Researcher: The target is a winged helix-turn-helix transcriptional regulator from Chloroflexota.

Target sequence: MTALVFDALGHPTRREILTLLRAAPMPVGAIADHFPVSRPAISKHLRILQEAGLVNVCEQGTRNIFSINPSGFLEAKGYLEQFWDQALGSFQNFAEGMSGE

Starting antibody Fv, with heavy (HC) and light (LC) chains each numbered sequentially: VH: EVQLVQSGAEVKKPGSSVKVSCKASGYTSTYYYMHWVRQAPGQGLEWIGEISTDSGKTNYNQKFKDRATLTVDKSTSTAYMELSSLRSEDTAVYYCARDTDDDYPFNQIYIWGQGTLVTVSS VL: DIQMTQSPSSVSASVGDRVTITCKASQGIDNALAWYQQKPGKSPKLLIYATGNLASGVPSRFSDSGSGTDFTLTISSLQPEDFATYFCQQDYGKERTFGGGTKVEIK

This is the structural model for those sequences.
Amino acid sequence: MTALVFDALGHPTRREILTLLRAAPMPVGAIADHFPVSRPAISKHLRILQEAGLVNVCEQGTRNIFSINPSGFLEAKGYLEQFWDQALGSFQNFAEGMSGE
Amino acid sequence: EVQLVQSGAEVKKPGSSVKVSCKASGYTSTYYYMHWVRQAPGQGLEWIGEISTDSGKTNYNQKFKDRATLTVDKSTSTAYMELSSLRSEDTAVYYCARDTDDDYPFNQIYIWGQGTLVTVSS
Amino acid sequence: DIQMTQSPSSVSASVGDRVTITCKASQGIDNALAWYQQKPGKSPKLLIYATGNLASGVPSRFSDSGSGTDFTLTISSLQPEDFATYFCQQDYGKERTFGGGTKVEIK
């Protein structure tokens, strides 16, 4: 679950693909136009993103249109937020300790 | 079943141009890329370029970029490859080939035309 | 562009033999490699794509392996219909390139 999402996000190309898809859904050919690699190479990244639940695919005729899956990001968001909440709590304790001196 | 049928053999003089056609039949999808590949007698395969049959967008082998022109006519399901400024080393069999439909996850060349022999001689 | 070096250029073999063909890329191409078979006077035929994916209707005696730069095609038990020329092709870059080919001949 969480491991698949973070593995998928660990590659800079996949993060750039996600940035493109935030602006608009698009087929693999349109995505590939933004990169120096072929459509087959981009398709591999899209499969990894789809298996991690970060993108959806919708069939339109014989064409597959890829889009962001917002709910796929909630797991990663929640994981990161628990660390942020922990860091804020530690900062508050430190600040309170200094003022109580 | 999908078939690619190419135009017939051509004999050309150096300095002229050739335009090879490739008609797709048996399948009505326009969402694929048509590739062009050539093979000189007794030689290996050389990729010339690809064209989207939907948008007309092209990618070329740098070697051919200034001489090759790929086009499509959606109304007739026909792709064309034009090669200008012909030389004797352009003598080859020219293939059209389509990839798998714009299928996730792999867009591989898998259906090939029968080939068109282009002979360039004085 | 990405250069593909294929070896050997030819191999002489008998029916039932195991045949191994290698292909080396000038840079990493992940698993973006395909193999084609071509018989004299015929168009190429796709055997394997994206390393490890056998095309429809291709016998299971064909397999491949590799990642990055070094790839192999194996025919586990050569059949009479397998005498042909074999090409590797990278499709990692926008500009596709083929190996020089390997002719598999009857001994």

Modeller: All structures and changes in binding here are computed predictions, with no measurement to confirm them.

Researcher: What does HC D54→S do?

Modeller: Predicted affinity decreases, so the starting design remains our reference. The aspartate in CDR-H2 lies against target R63 and forms a salt bridge with it. Serine cannot be placed reliably, so its contacts are uncertain, but losing the negative charge beside that arginine is a plausible cause.

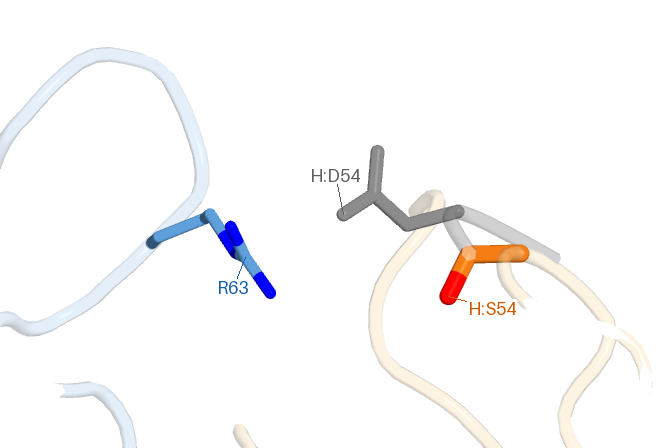
HC D54→S beside target R63, with the old side chain gray, the new one orange and target residues blue. The close-ups each come from a single predicted structure, whose polar contacts are dashed; a bond that most other predictions lack is treated as absent in the text.

Researcher: And LC D30→E together with LC G93→M?

Modeller: This mutant is far more likely to bind, by the model, and becomes the reference. In CDR-L1, glutamate keeps the aspartate's salt bridge to target K44. In CDR-L3, glycine only grazes target S38, whereas methionine rests on target P36, a nonpolar ring suited to its hydrophobic side chain. LC K94 also gains a backbone hydrogen bond with that proline. Target R39 loses both its salt bridge to HC E50 and its closeness to the like-charged LC R96. This pair alone cannot show how the substitutions share the gain.

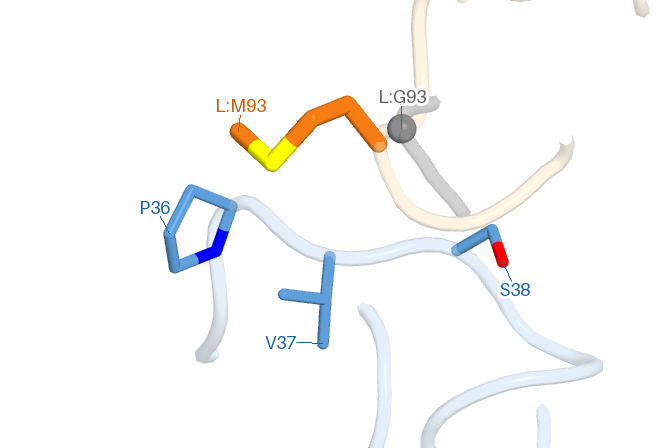
LC G93→M with target P36, V37 and S38.

Researcher: What about adding LC A32→N?

Modeller: It is predicted to be advantageous and is carried forward. The CDR-L1 alanine has no lasting contact with the target, while the larger asparagine reaches target A41, probably filling unused space. The HC E50 salt bridge to target R39 returns, as does the nearby positive charge of LC R96.

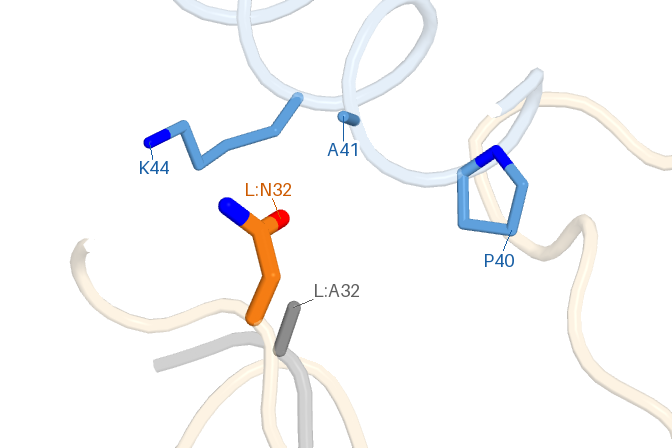
LC A32→N with target P40, A41 and K44.

Researcher: How do HC Y31→F and HC D102→S fare?

Modeller: They are predicted to be tolerated, without a gain, so the reference stands. In CDR-H1, phenylalanine gives up the tyrosine's contact with target T62 and R63. In CDR-H3, serine loses the aspartate's packing against those same residues but still hydrogen-bonds to target N64. HC D103 picks up contacts with target V28, S43 and R63, which may compensate.

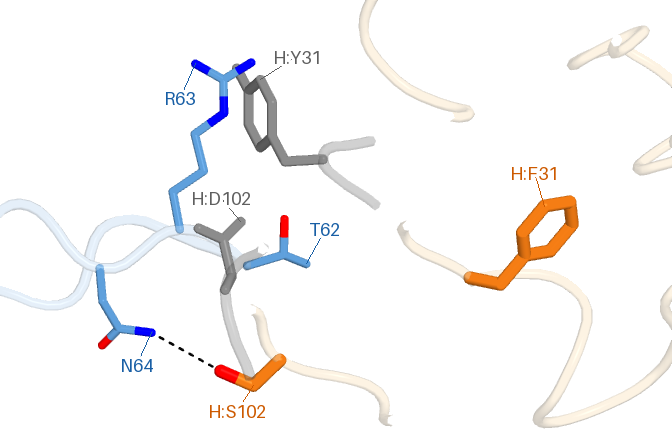
HC D102→S and HC Y31→F with target T62, R63 and N64.

Researcher: Suppose HC Y31→K is paired with HC Y104→R.

Modeller: The model makes that mutant less likely to bind. The CDR-H3 tyrosine sits against target L46, R47 and F66 and hydrogen-bonds to Q50. Arginine trades all this for a backbone hydrogen bond to target S43, and its charge may be ill suited to a partly hydrophobic patch that already holds an arginine. HC K31 keeps contact with target T62 but not R63. HC D102 gains a salt bridge to target R39, evidently too little to compensate.

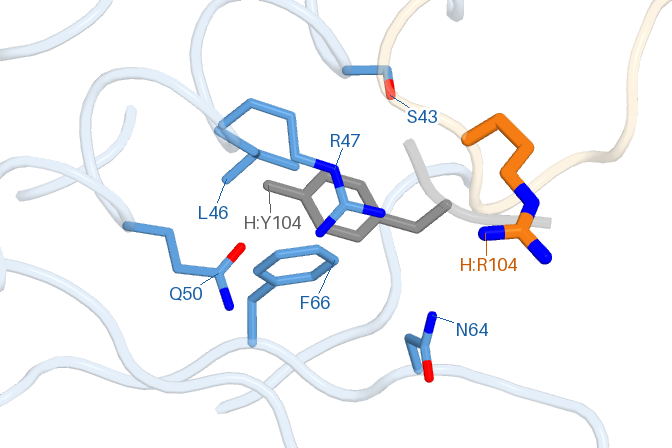
HC Y104→R with target S43, L46, R47, Q50 and F66.

Researcher: What happens with HC K57→R and LC K94→N?

Modeller: The pair is predicted to be damaging. The CDR-H2 arginine keeps the lysine's contact with target D33 and adds a salt bridge. In CDR-L3, however, LC K94 hydrogen-bonds to the backbone of target A32, F35 and V37, and asparagine merely skims that region. LC M93 also comes away from target P36. A long, positive lysine suits the backbone carbonyls at a helix end, so its loss probably outweighs the new bridge.

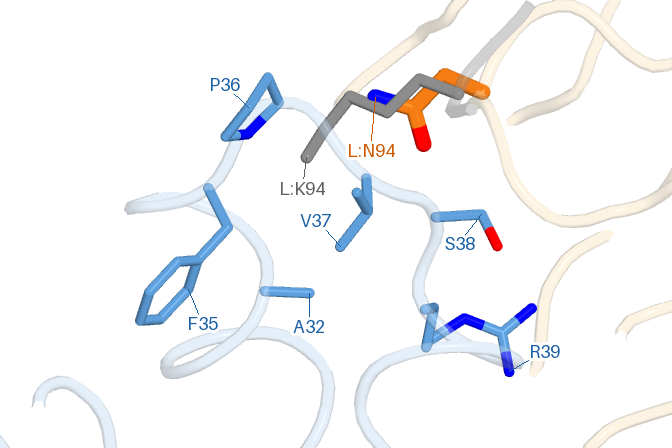
LC K94→N with target A32, F35, P36 and V37.

Researcher: And HC D99→W with LC M93→L?

Modeller: Predicted affinity falls. Tryptophan removes the CDR-H3 salt bridge to target R39 and finds no stable partner, while leucine only brushes target P36, where methionine is well seated. The antibody shifts: HC D103 and HC P105 gain contacts around target N64, but HC E50 loses target R39 and HC N107 loses target P40 and S43. Lost charge, added bulk and leucine's branched shape could all contribute.

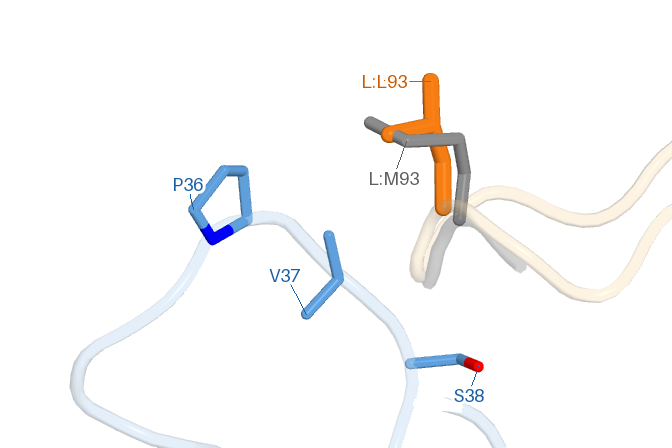
LC M93→L with target P36, V37 and S38.

Researcher: What does HC Y104→W do alone?

Modeller: Predicted affinity is about the same, and the reference keeps tyrosine. Tryptophan still covers target L46, R47 and F66, extends to S43 and V57, and hydrogen-bonds to the S43 backbone instead of Q50. Either aromatic ring seems acceptable here, and the broader contact brings no evident benefit.

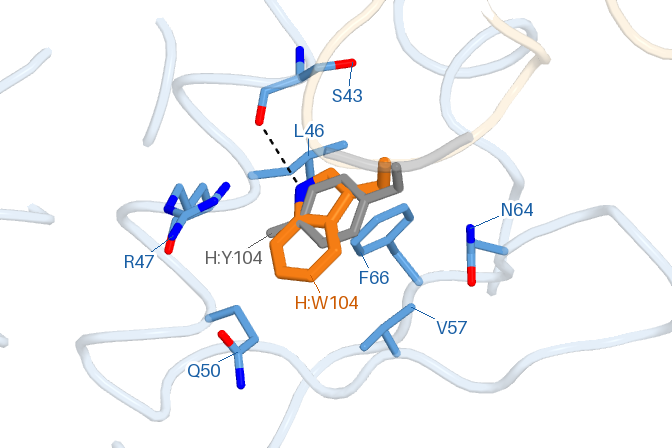
HC Y104→W with target S43, L46, R47, Q50, V57 and F66.

Researcher: How about HC D54→T plus LC R96→K?

Modeller: This mutant is far less likely to bind, by the model. Threonine loses the salt bridge to target R63, which, like the serine result, suggests a need for the acid. The CDR-L3 lysine only grazes target S38, whereas arginine sits near the like-charged target R39. LC K94 also exchanges its hydrogen bond to the target V37 backbone for simple packing. These contacts do not fully explain so large a drop.

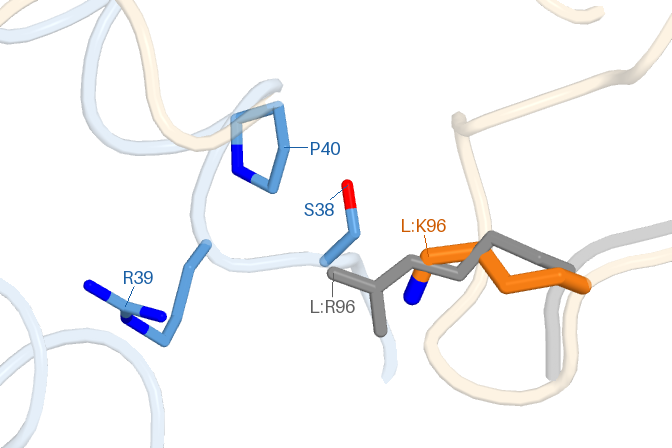
LC R96→K with target S38, R39 and P40.

Researcher: What comes of HC Y31→K with LC M93→G?

Modeller: Together they are predicted to be damaging. Lysine preserves the tyrosine's contacts with target T62 and R63 and adds a hydrogen bond to the T62 backbone. Returning to glycine removes the side chain lying on target P36, although LC K94 gains contact with target V37. The missing methionine is a reasonable suspect, but it is not isolated here.

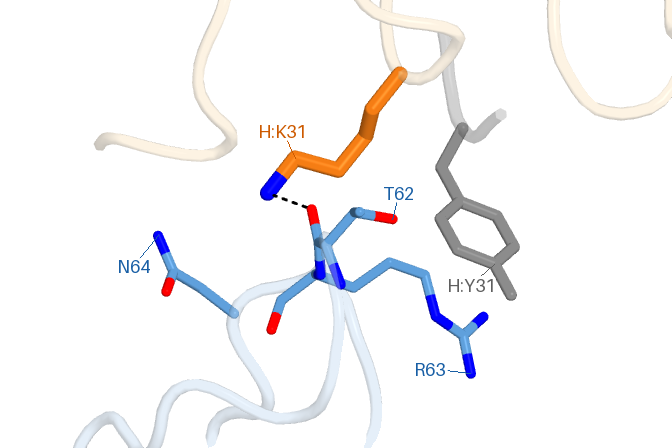
HC Y31→K with target T62, R63 and N64.

Researcher: And HC Y31→K with LC E30→D?

Modeller: There is a decrease in predicted affinity. Lysine lies against target R63, bringing positive charges together, and the tyrosine's contact with target T62 is gone. Aspartate retains the salt bridge to target K44 but lacks glutamate's hydrogen bond to target H11, presumably because it is shorter. Either substitution could be responsible, despite a new contact between LC Y92 and target A41.

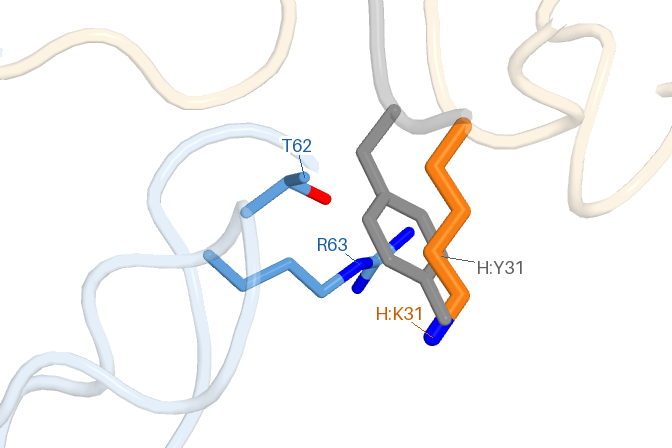
HC Y31→K beside target T62 and R63.

Researcher: What about HC Y27→I and HC Y33→L, both in CDR-H1?

Modeller: The model finds this mutant about as likely to bind as the reference, which is retained. HC Y27 hardly reaches target T62, so little is lost when isoleucine makes no lasting contact. Leucine leans on target R39 as HC Y33 does. HC F106 gains contact with target R47, while HC Y31 leaves target T62 and HC E50 and HC D99 lose their bridges to target R39. Why those losses cost so little is unclear.

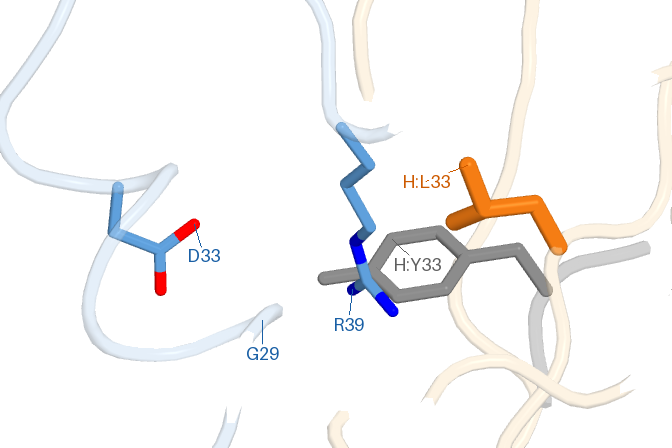
HC Y33→L with target G29, D33 and R39.

Researcher: How does HC P105→D with LC R96→M turn out?

Modeller: Predicted affinity decreases sharply. The CDR-H3 proline rests against target R47, and LC R96 is near target R39; neither replacement holds a contact. The antibody shifts, gaining hydrogen bonds to target D33 but losing the HC E50 bridge to target R39 and the HC N107 bond to target S43. Proline may help shape the loop, and the arginine may be useful despite its apparently unfavorable charge.

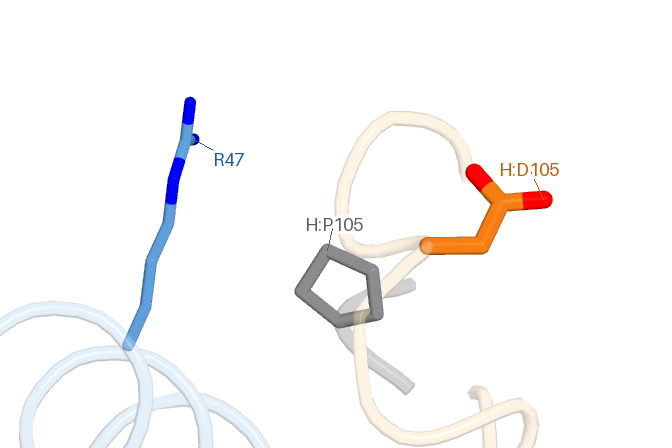
HC P105→D beside target R47.

Researcher: What if HC Y31→K accompanies LC N31→D?

Modeller: That combination is predicted to be tolerated, with no improvement to carry forward. Lysine loses the tyrosine's packing and puts its charge near target R63. In CDR-L1, aspartate turns a hydrogen bond with target K44 into a closely packed salt bridge. The effects may cancel, or both may be small.

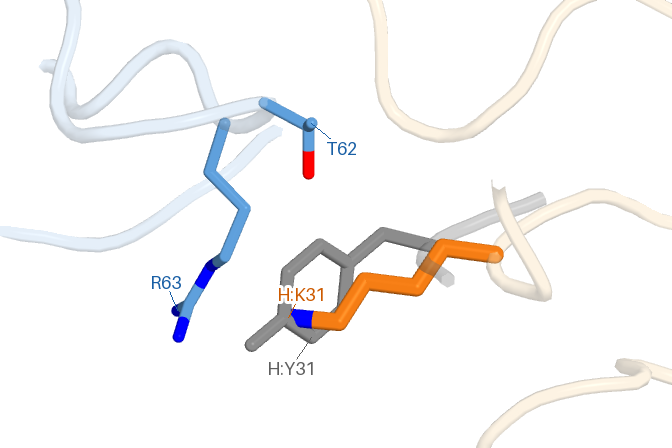
HC Y31→K with target T62 and R63.

Researcher: And HC P105→D with LC E30→D?

Modeller: Binding is less likely, by the model. This time HC D105 keeps the proline's contact with target R47 and adds a salt bridge. LC D30, though, loses the bond to target H11 and scarcely reaches target K44, and HC Y31 leaves target T62. The new charge pair apparently cannot make up for a shorter acid, a missing proline, or both.

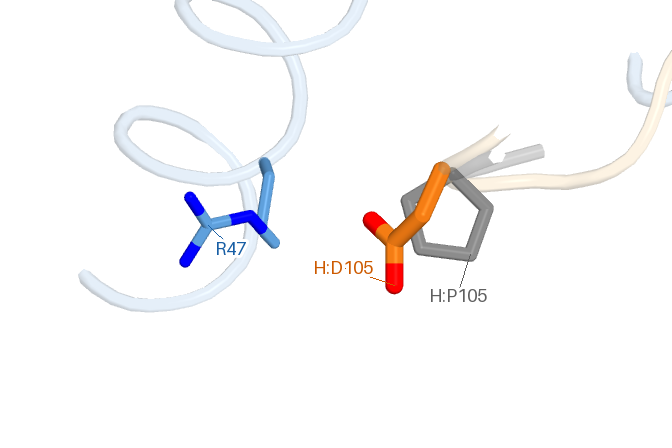
HC P105→D with target R47.

Researcher: What is the effect of HC D99→E and LC D91→N?

Modeller: Predicted affinity increases, and this mutant becomes the reference. The direct contacts are unchanged: glutamate bridges to target R39, and the CDR-L3 asparagine keeps the backbone hydrogen bond to target S38 and the contact with P40. Elsewhere, HC D101 settles against target T62 and HC D102 against target V28 and N64. The longer acid may let CDR-H3 sit more snugly, or removing the LC charge may help; neither is tested alone.

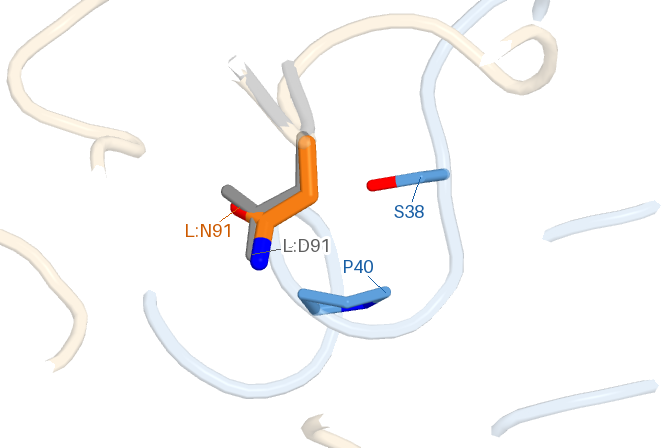
LC D91→N with target S38 and P40.

Researcher: How about HC N107→G with LC E30→D?

Modeller: These substitutions are predicted to be damaging. The CDR-H3 asparagine fits against target R39 and P40 and hydrogen-bonds to S43, while glycine leaves only a faint contact with P40. LC D30 forms a salt bridge to target K44 in place of glutamate's hydrogen bonds to H11 and K44. HC D101 and HC D102 also lose contacts, suggesting that the wider loop loosens.

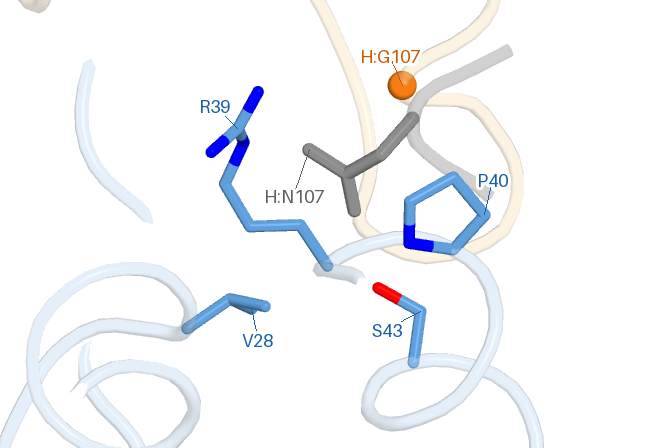
HC N107→G with target V28, R39, P40 and S43.

Researcher: Which design is best overall?

Modeller: The one carrying HC D99→E with LC D30→E, A32→N, D91→N and G93→M. By the model, it is far more likely to bind than the starting design, and its interface is predicted with confidence.

Its sequence: VH: EVQLVQSGAEVKKPGSSVKVSCKASGYTSTYYYMHWVRQAPGQGLEWIGEISTDSGKTNYNQKFKDRATLTVDKSTSTAYMELSSLRSEDTAVYYCARETDDDYPFNQIYIWGQGTLVTVSS VL: DIQMTQSPSSVSASVGDRVTITCKASQGIENNLAWYQQKPGKSPKLLIYATGNLASGVPSRFSDSGSGTDFTLTISSLQPEDFATYFCQQNYMKERTFGGGTKVEIK

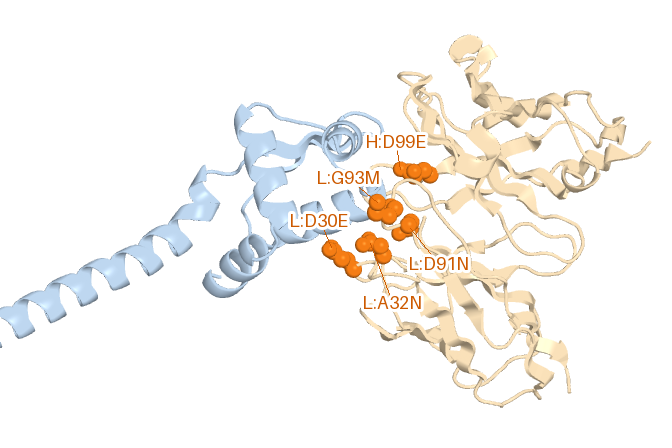
The whole final complex, with the target pale blue, the binder pale orange and side chains that differ from the start as orange spheres.

Researcher: So what does this target want from a binder?

Modeller: The predictions favor acids facing its basic residues and a close fit along its stretch from P36 to K44. Target R39 is met by HC E50 and HC E99, with HC Y33 alongside, and the amide-bearing HC N107 links R39, P40 and S43. Aspartate is favored at HC 54, although its bridge to target R63 is not evident in the final complex.

In the LC, the predictions favor methionine at 93 against target P36, lysine at 94 to bond with the target backbone, and asparagine at 32 to reach target A41. LC N91 and LC Y92 hold target S38 through their backbones. Glutamate seems preferable to aspartate at LC 30, though that comparison always involves another substitution.

There is more freedom at HC 27, 31 and 102, and HC 104 accepts tyrosine or tryptophan. The predictions argue against removing the acid at HC 54 and, on the evidence of paired substitutions, against tryptophan at HC 99, arginine at HC 104, shorter side chains at HC 107, LC 93 or LC 94, and replacing HC P105 or LC R96. They do not reward a new salt bridge that comes at the expense of existing packing and hydrogen bonds.